# Editing a minibinder against archaeal RNA polymerase subunit Rpo11

The starting design was a helical minibinder of 94 residues. It rested mainly on its first and fifth helices against Rpo11, a subunit of the DNA-directed RNA polymerase of Archaea. All structures and outcomes here were computed, with edits judged by a model's assessment of the interface, and nothing was measured.

Target sequence: MQPYIVEKTDDSVTIAFKDANLTLITPLMDALYKDDNVELVRYIDKHPELEDRRLYVKVKSGSPIEAIEKASDAVSEYYSVKE

Starting binder sequence: SKELFELMYLLYEADENLEKKAKKILKKYGVDENELVKEFEKDKEKAYKKLKKYYNIMKKSKEYTALYYLGYRLRKKGKLGKKLMNYLMYLANQ

Predicted complex (target, then binder):
Amino acid sequence: MQPYIVEKTDDSVTIAFKDANLTLITPLMDALYKDDNVELVRYIDKHPELEDRRLYVKVKSGSPIEAIEKASDAVSEYYSVKE
Amino acid sequence: SKELFELMYLLYEADENLEKKAKKILKKYGVDENELVKEFEKDKEKAYKKLKKYYNIMKKSKEYTALYYLGYRLRKKGKLGKKLMNYLMYLANQ
């Protein structure tokens, strides 16, 4: 999976994924949905043969990148139980 | 997972404040990727044990971002750094 930024504003970011992996993306979205600072989470998969899949995140305040980092910590905690 | 490392690498490239926070955490735990690579040249087993020790300490403290940032720094240290990064990813995926 190779992520790259497509668009970034003061309160939102869109990340595209080459060879998107739902095993990561699904729990990442779940963590984002539970974050009170996250206004909107959208996974965009309209034309998979023509366009890479995208994750859109908009926050109420602060940095959308930091919101994704916080969600990644939650996902990492979740996987740490697999030991 | 490998995918989380790749995502976090993108985030560090995109946000200097996030990178600065991760650097502070590595410094707090006395983690130095340059010294790990130097030790790896001398004694591979000792370097792997030291890396595992850092992993366990930061995992217990739930400093997952710092673990990913350590991987990010190791990735940039040539072939020896990438071997250490691969071991870190192996530990994280168990």

On binder helix 1, Leu4 lay against target Leu24 and Ser72, Leu10 against Pro3, Tyr4, Ile5 and Ile15, and Leu11 against Ile65, Ile68 and Glu69. On helix 5, Tyr64, Thr65 and Tyr68 faced the target helix that carries Glu69, Asp73, Ser76 and Glu77. Binder Lys59 and Lys62 formed salt bridges with target Glu83 and Glu77, respectively.

Edits always refer to binder residues. Each trial was made from, and compared with, the best design so far, called the parent sequence.

## Trial 1: Glu3Asp/Met8Arg/Met58Leu

Glu3 touched target Met1, Asn21 and Leu24, hydrogen bonding to Asn21. Met8 leaned on target Glu69, and Met58 had no lasting contact. The variant was more likely to bind, by the model, and became the parent sequence.

Asp3 kept the Asn21 bond and added one to the Met1 backbone, while Leu58 made no contact. Arg8 formed salt bridges with target Glu69 and Asp73 and a hydrogen bond to Ser72, although binder Thr65 lost a hydrogen bond to Asp73. A positive side chain beside two carboxylates is a plausible source of the gain, but the edits were not separated.

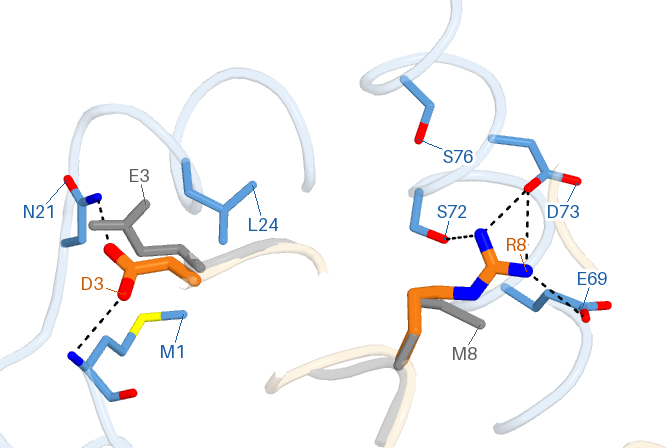
Glu3Asp and Met8Arg near target Met1, Asn21, Glu69, Ser72 and Asp73, with old side chains gray, new ones orange and target residues blue. The close-ups each come from a single predicted structure, whose polar contacts are dashed; the text follows the consensus of the predictions, so the two can differ.

## Trial 2: Leu4Met

Leu4, in helix 1, now sat against target Leu24 and Ser76. Methionine was predicted to be tolerated, leaving the parent sequence in place. It reached target Leu24, Ser72 and Val75, suggesting that a flexible hydrophobic chain can fill this site about as well as leucine.

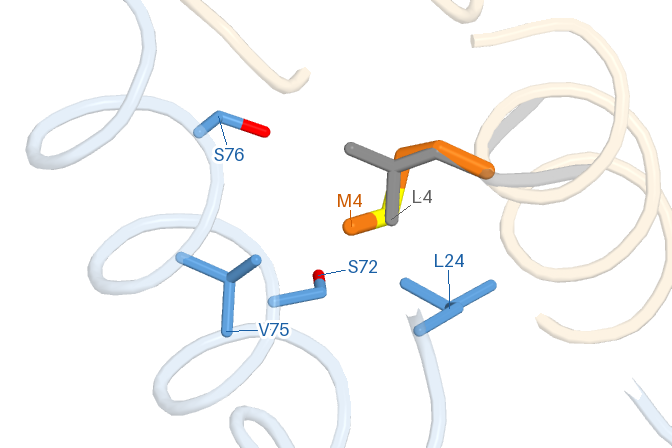
Leu4Met with target Leu24, Ser72, Val75 and Ser76.

## Trial 3: Asp3Glu/Lys24Glu

Asp3 hydrogen bonded to target Asn21 and the Met1 backbone, while Lys24 in helix 2 had no partner. The pair was level with the parent sequence by the score and was not kept.

Glu3 traded the backbone bond for contact with target Leu24, and Glu24 stayed clear of the target. Either acid could bond to Asn21, which hints that Glu3Asp mattered little in trial 1.

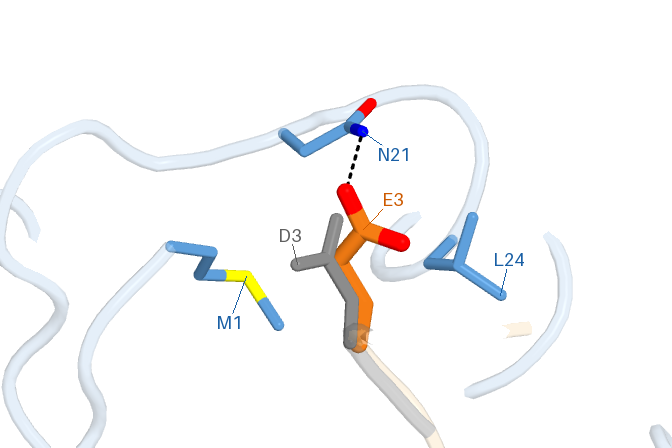
Asp3Glu with target Met1, Asn21 and Leu24.

## Trial 4: Thr65Ser

Thr65, in helix 5, both pressed against target Glu69 and hydrogen bonded to it. Serine was superior by the score and was carried forward.

Ser65 retained the hydrogen bond without the packing contact. The hydroxyl therefore seems to be the useful part, and threonine's methyl group may have crowded a charged spot that Arg8 also occupied.

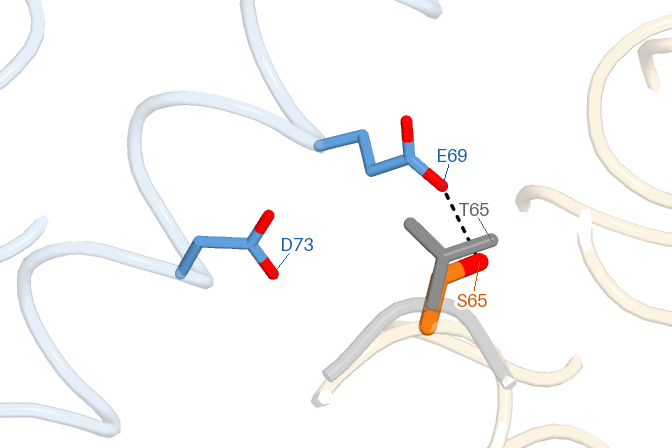
Thr65Ser with target Glu69 and Asp73.

## Trial 5: Ala92Ser

Ala92, in helix 6, made no stable contact with the target. The model found the variant about as likely to bind as the parent sequence, which stayed. The added hydroxyl found no target partner either.

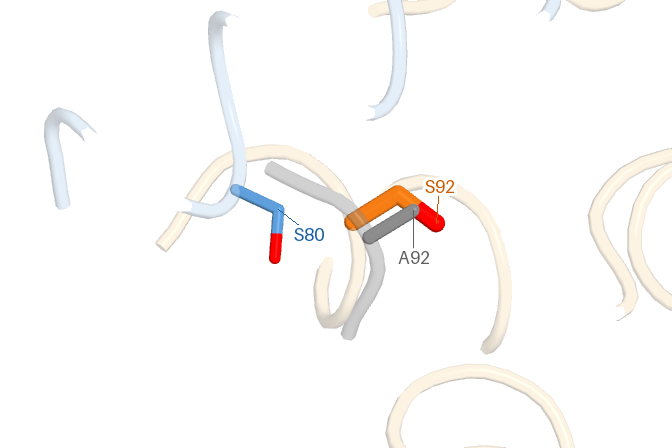
Ala92Ser with target Ser80.

## Trial 6: Ser1Leu/Arg8Leu

Ser1 was free of the target, whereas Arg8 bridged target Glu69 and Asp73 and bonded to Ser72. These edits were predicted to be severely damaging and were dropped.

Leu1 gained contact with target Tyr79, but Leu8 merely rested on Glu69. Helix 1 also lost the contacts of Leu4, Leu7 and Ala14 with target Val75, Leu28 and Ile65, respectively. Leucine can offer carboxylates neither charge nor hydrogen bonds, so losing arginine is the likelier cause, though Ser1Leu may have contributed.

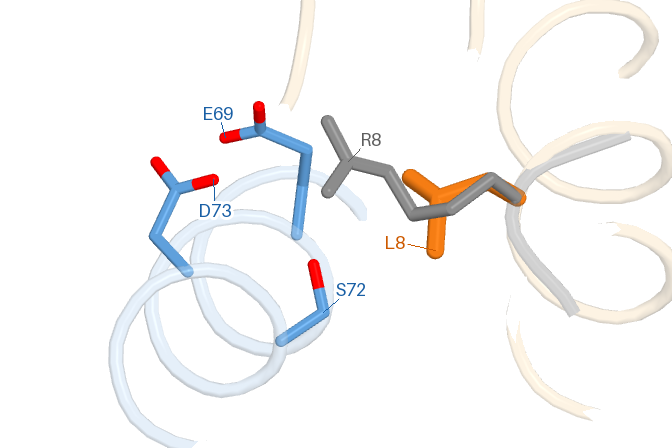
Arg8Leu with target Glu69, Ser72 and Asp73.

## Trial 7: Lys50Arg

Lys50, in helix 4, lay away from the interface. Arginine made no clear difference to the score and was not adopted. It preserved the charge and likewise did not reach the target. Binder Ala14 lost contact with target Ile65, at no evident cost.

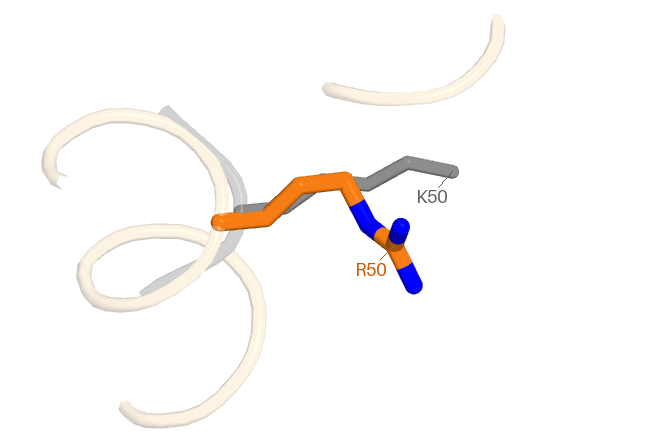
Lys50Arg, with no target residue near enough to draw.

## Trial 8: Glu19Ser/Met85Glu

Neither Glu19 in helix 2 nor Met85 in helix 6 engaged the target. Together the edits were predicted to be advantageous, and both entered the parent sequence.

The new residues made no target contacts, and binder Ala14 and Leu18 lost touch with target Ile65. The contacts do not explain the gain, and neither edit can be credited alone.

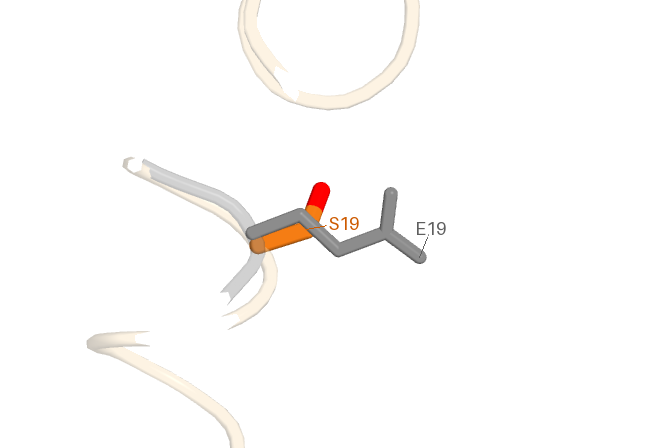
Glu19Ser, with no target residue within drawing range.

## Trial 9: Lys23Glu

Lys23, in helix 2, had no regular target partner. Reversing its charge was predicted to be tolerated, and the parent sequence stood. Glu23 was also out of contact, probably too distant for its charge to matter.

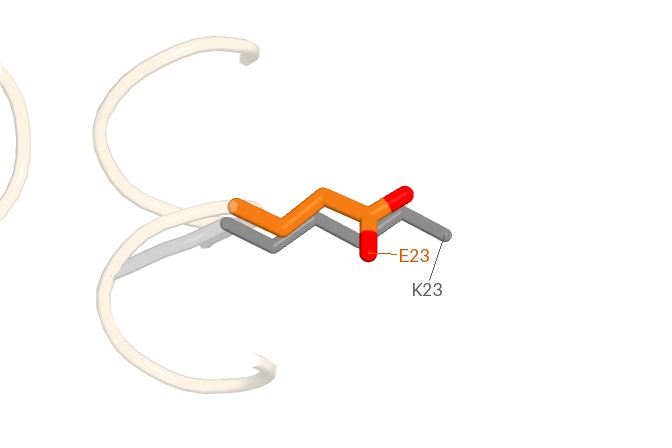
Lys23Glu, with no target residue close enough to show.

## Trial 10: Ser61Asp/Leu80Ile

Ser61 in helix 4 and Leu80 in helix 6 both lacked steady target contacts. This variant was far less likely to bind, by the model, and was discarded.

Neither replacement touched the target, and the only change was a new salt bridge from binder Lys21 to target Glu69. That does not account for the loss, which may have arisen within the binder's own fold.

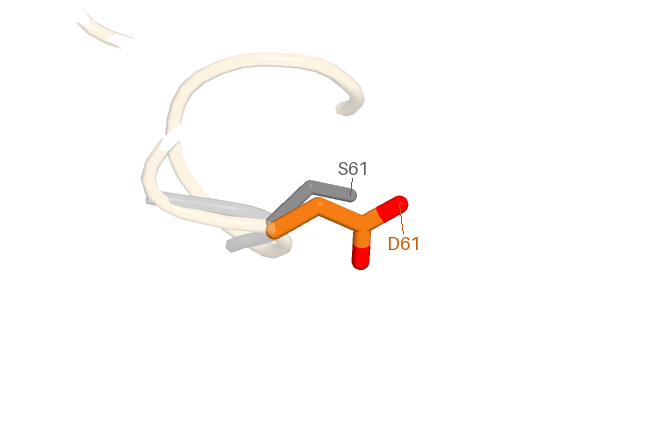
Ser61Asp, with no target residue near enough to draw.

## Trial 11: Lys50Arg/Arg73Leu/Leu80Ile

Binder Lys50, Arg73 and Leu80, in helices 4, 5 and 6, all sat outside the interface. The combination was greatly inferior by the score and was rejected.

The new side chains remained outside it, yet contacts shifted. Binder Tyr68 lost its hydrogen bond to target Ser76, and Tyr64 and Arg8 lost packing with Asp73 and Glu69, respectively. Leu4 gained contact with target Ser76, and Asp15 bonded to Ser63. Since Lys50Arg had been neutral alone, Arg73Leu or Leu80Ile may have disturbed how the binder presented its helices.

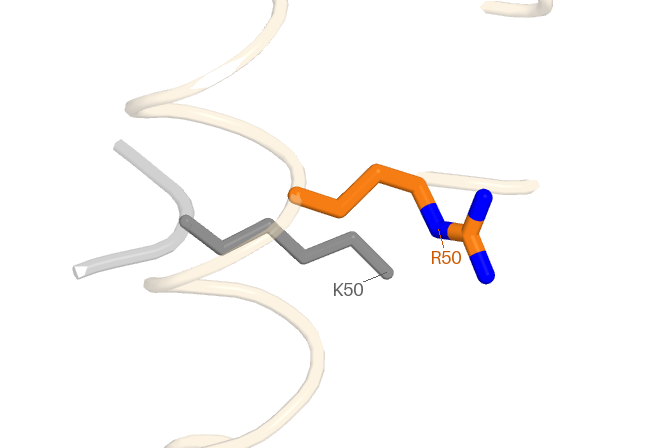
Lys50Arg, with no target residue in range.

## Trial 12: Leu4Phe

In this parent sequence, Leu4 nestled against target Leu24 and Val75. Phenylalanine made the design less likely to bind, by the model, so leucine stayed.

Phe4 touched the same residues, but binder Leu7 left target Ile68 and Tyr64 lost its hydrogen bond to target Glu77. A site that accepts leucine and methionine may be too tight for a rigid ring, which could push neighbouring contacts apart.

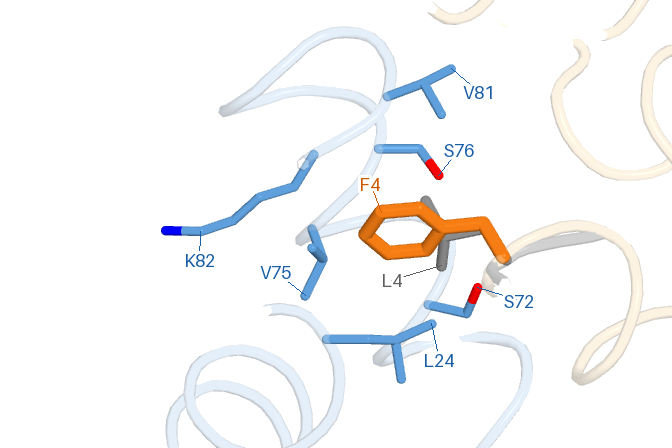
Leu4Phe with target Leu24, Ser72, Val75 and Ser76.

## Trial 13: Glu39Met

Glu39, in helix 3, did not meet the target. The variant was comparable by the score and was not retained. Met39 made no contact, and a new hydrogen bond from binder Tyr64 to target Ser80 brought no clear benefit.

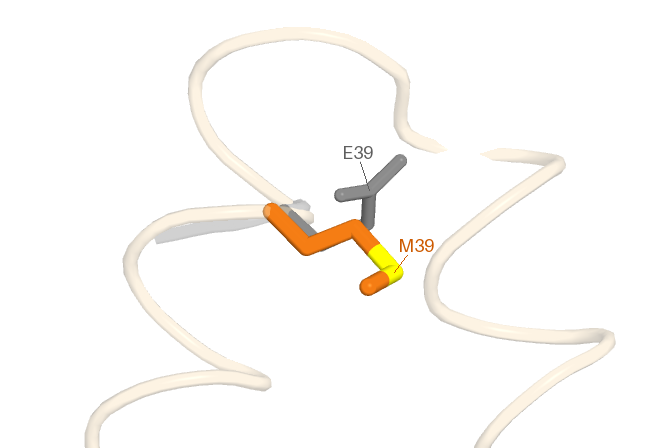
Glu39Met, with no target residue close enough to show.

## Trial 14: Ser61Asp/Lys82Arg

Neither Ser61 nor helix 6 residue Lys82 held a target contact. The pair was predicted to be tolerated, with no change of parent sequence.

Both replacements stayed off the target. Because Asp61 was acceptable here, suspicion for the loss in trial 10 moved toward Leu80Ile.

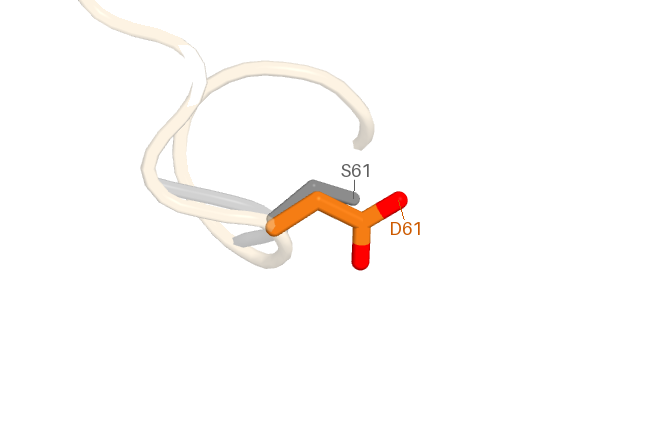
Ser61Asp, with no target residue within drawing range.

## Trial 15: Glu6His/Asp15Thr

Glu6 lay against target Pro3. Asp15, in the loop after helix 1, touched target Ile65 and sat near the like charge of Glu66. The variant was inferior by the score and was set aside.

His6 exchanged the Pro3 contact for a hydrogen bond to the target's Met1 backbone, and Thr15 only grazed Ile65. Binder Lys21 again paired with target Glu69. Reduced packing may have outweighed any relief of charge repulsion, though the blame cannot be divided between the edits.

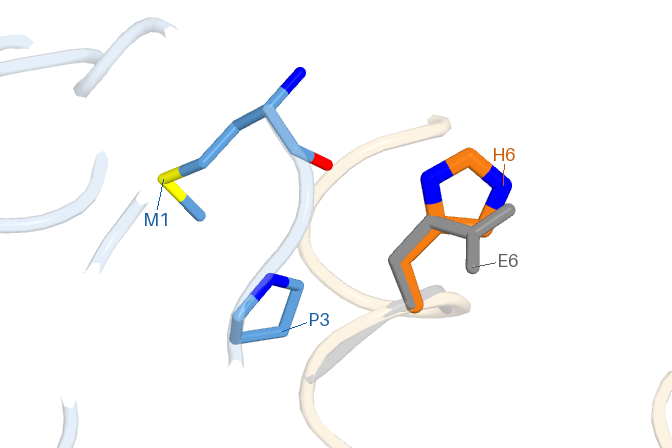
Glu6His with target Met1 and Pro3.

## Trial 16: Ser61Asp/Tyr69Phe/Leu80Ile

Binder Ser61, Tyr69 (in helix 5) and Leu80 had no lasting target contacts. The edits were predicted to be strongly damaging and were not kept.

None of the replacements reached the target, and new bonds from binder Asp15 to target Ser63 and from Lys21 to Glu69 do not explain the drop. Every variant containing Leu80Ile had now fared much worse. Isoleucine branches close to the backbone and might fit helix 6 poorly, although this edit was never tested alone.

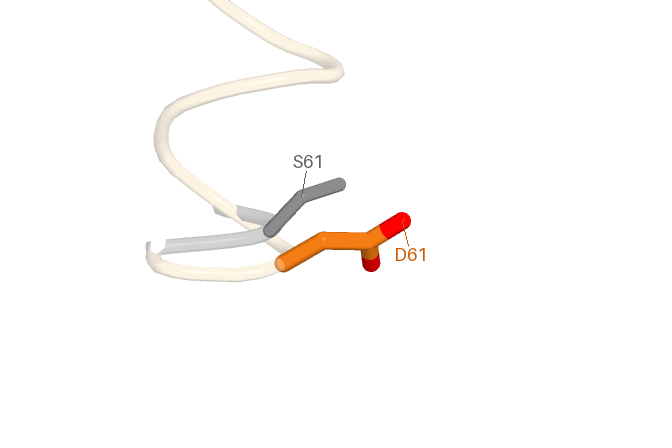
Ser61Asp, with no target residue near enough to draw.

## Trial 17: Asp3Tyr/Asp15Thr/Tyr64Arg

Asp3 bonded to target Met1 and Asn21, and Asp15 touched Ile65. Tyr64 lay across target Asp73, Ser76 and Glu77, hydrogen bonding to the last. By the model, the variant was much less likely to bind, and the parent sequence remained.

Tyr3 gave up both bonds for one to the target's Leu24 backbone, while Thr15 still touched Ile65. Arg64 met target Ser76 and bonded to Ser80 but formed no salt bridge. Binder Lys62 lost its bridge to target Glu77, and Leu4 shifted from Leu24 to Ser76. Disruption at both ends of the interface probably contributed, and placing a positive charge near acids did not ensure that they paired.

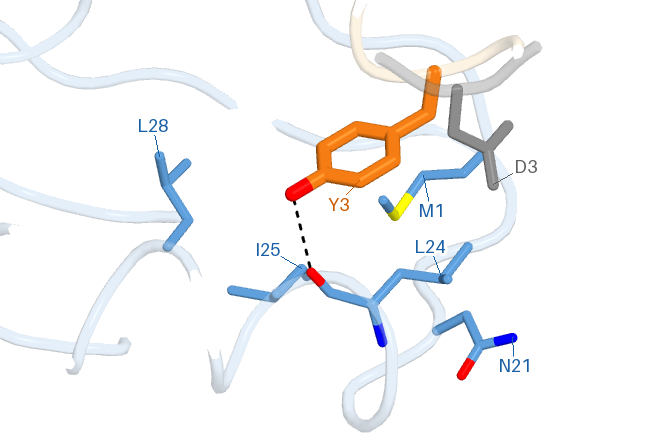
Asp3Tyr with target Met1, Asn21, Leu24, Ile25 and Leu28.

## Trial 18: Leu18Pro

Leu18, in helix 2, rested against target Glu69. Proline was predicted to be damaging and was rejected.

Pro18 touched both Glu66 and Glu69, and binder Ala14 and Asp15 gained contacts with target Ile65 and Ser63, but Leu7 lost Ile68. Proline restricts the backbone and lacks an amide hydrogen, so it may have distorted this helix and shifted helix 1 with it.

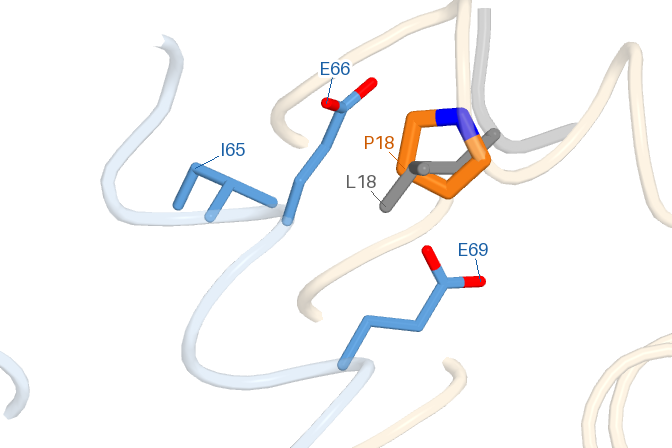
Leu18Pro with target Ile65, Glu66 and Glu69.

## Trial 19: Leu4Val/Tyr12Lys

Leu4 contacted target Leu24 and Val75, while Tyr12, also in helix 1, just brushed Glu69. The variant was far inferior by the score and was dropped.

The model could not place it reliably on the target, so no new contacts could be read. Valine may be too short for the site and is less suited to helices than leucine or methionine, but Tyr12Lys could equally share responsibility.

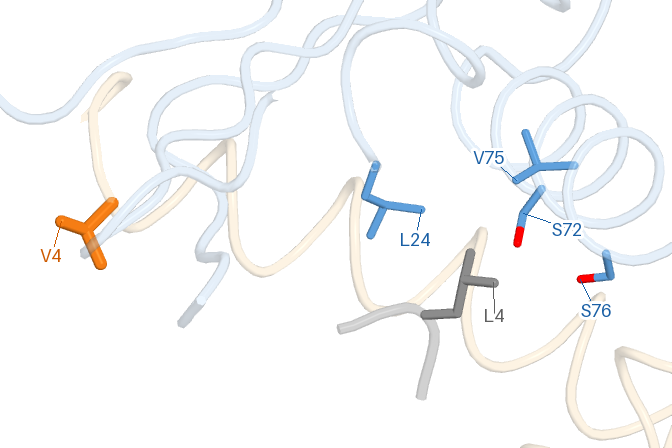
Leu4Val laid onto the earlier design's pose, with target Leu24, Ser72, Val75 and Ser76.

## The final design

The best design came from trial 8 and carried Glu3Asp/Met8Arg/Glu19Ser/Met58Leu/Thr65Ser/Met85Glu. By the model, it was far more likely to bind than the starting design, and its interface was predicted with confidence.

Final binder sequence: SKDLFELRYLLYEADENLSKKAKKILKKYGVDENELVKEFEKDKEKAYKKLKKYYNILKKSKEYSALYYLGYRLRKKGKLGKKLENYLMYLANQ

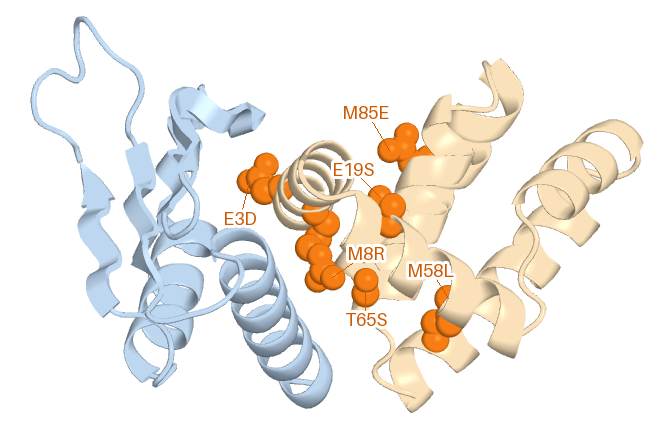
The whole final complex, with the target pale blue, the binder pale orange and side chains that differ from the start as orange spheres.

## What Rpo11 wants from a binder

The predictions favor a hydrophobic face on binder helix 1. Position 4 suits leucine or methionine against target Leu24 and Val75. Leu7 covers target Leu28 and Ile68, Leu10 the patch around Pro3, Tyr4, Ile5 and Ile15, and Leu11 Ile65 and Ile68, though these three leucines were never varied.

For the target's acidic helix, the predictions favor polar partners: arginine at binder position 8 for Glu69 and Asp73, and a small hydroxyl at 65 for Glu69. The best design also retained Tyr64 and Tyr68 around target Ser76, lysines at 59 and 62 for Glu83 and Glu77, and an acid at position 3 for Asn21.

They disfavor phenylalanine at binder position 4 and proline at 18. On the weaker evidence of combined edits, they also caution against valine at 4, leucine at 8, the loss of Tyr64 or the acid at 3, and isoleucine at 80, even though that position had no steady contact with the target.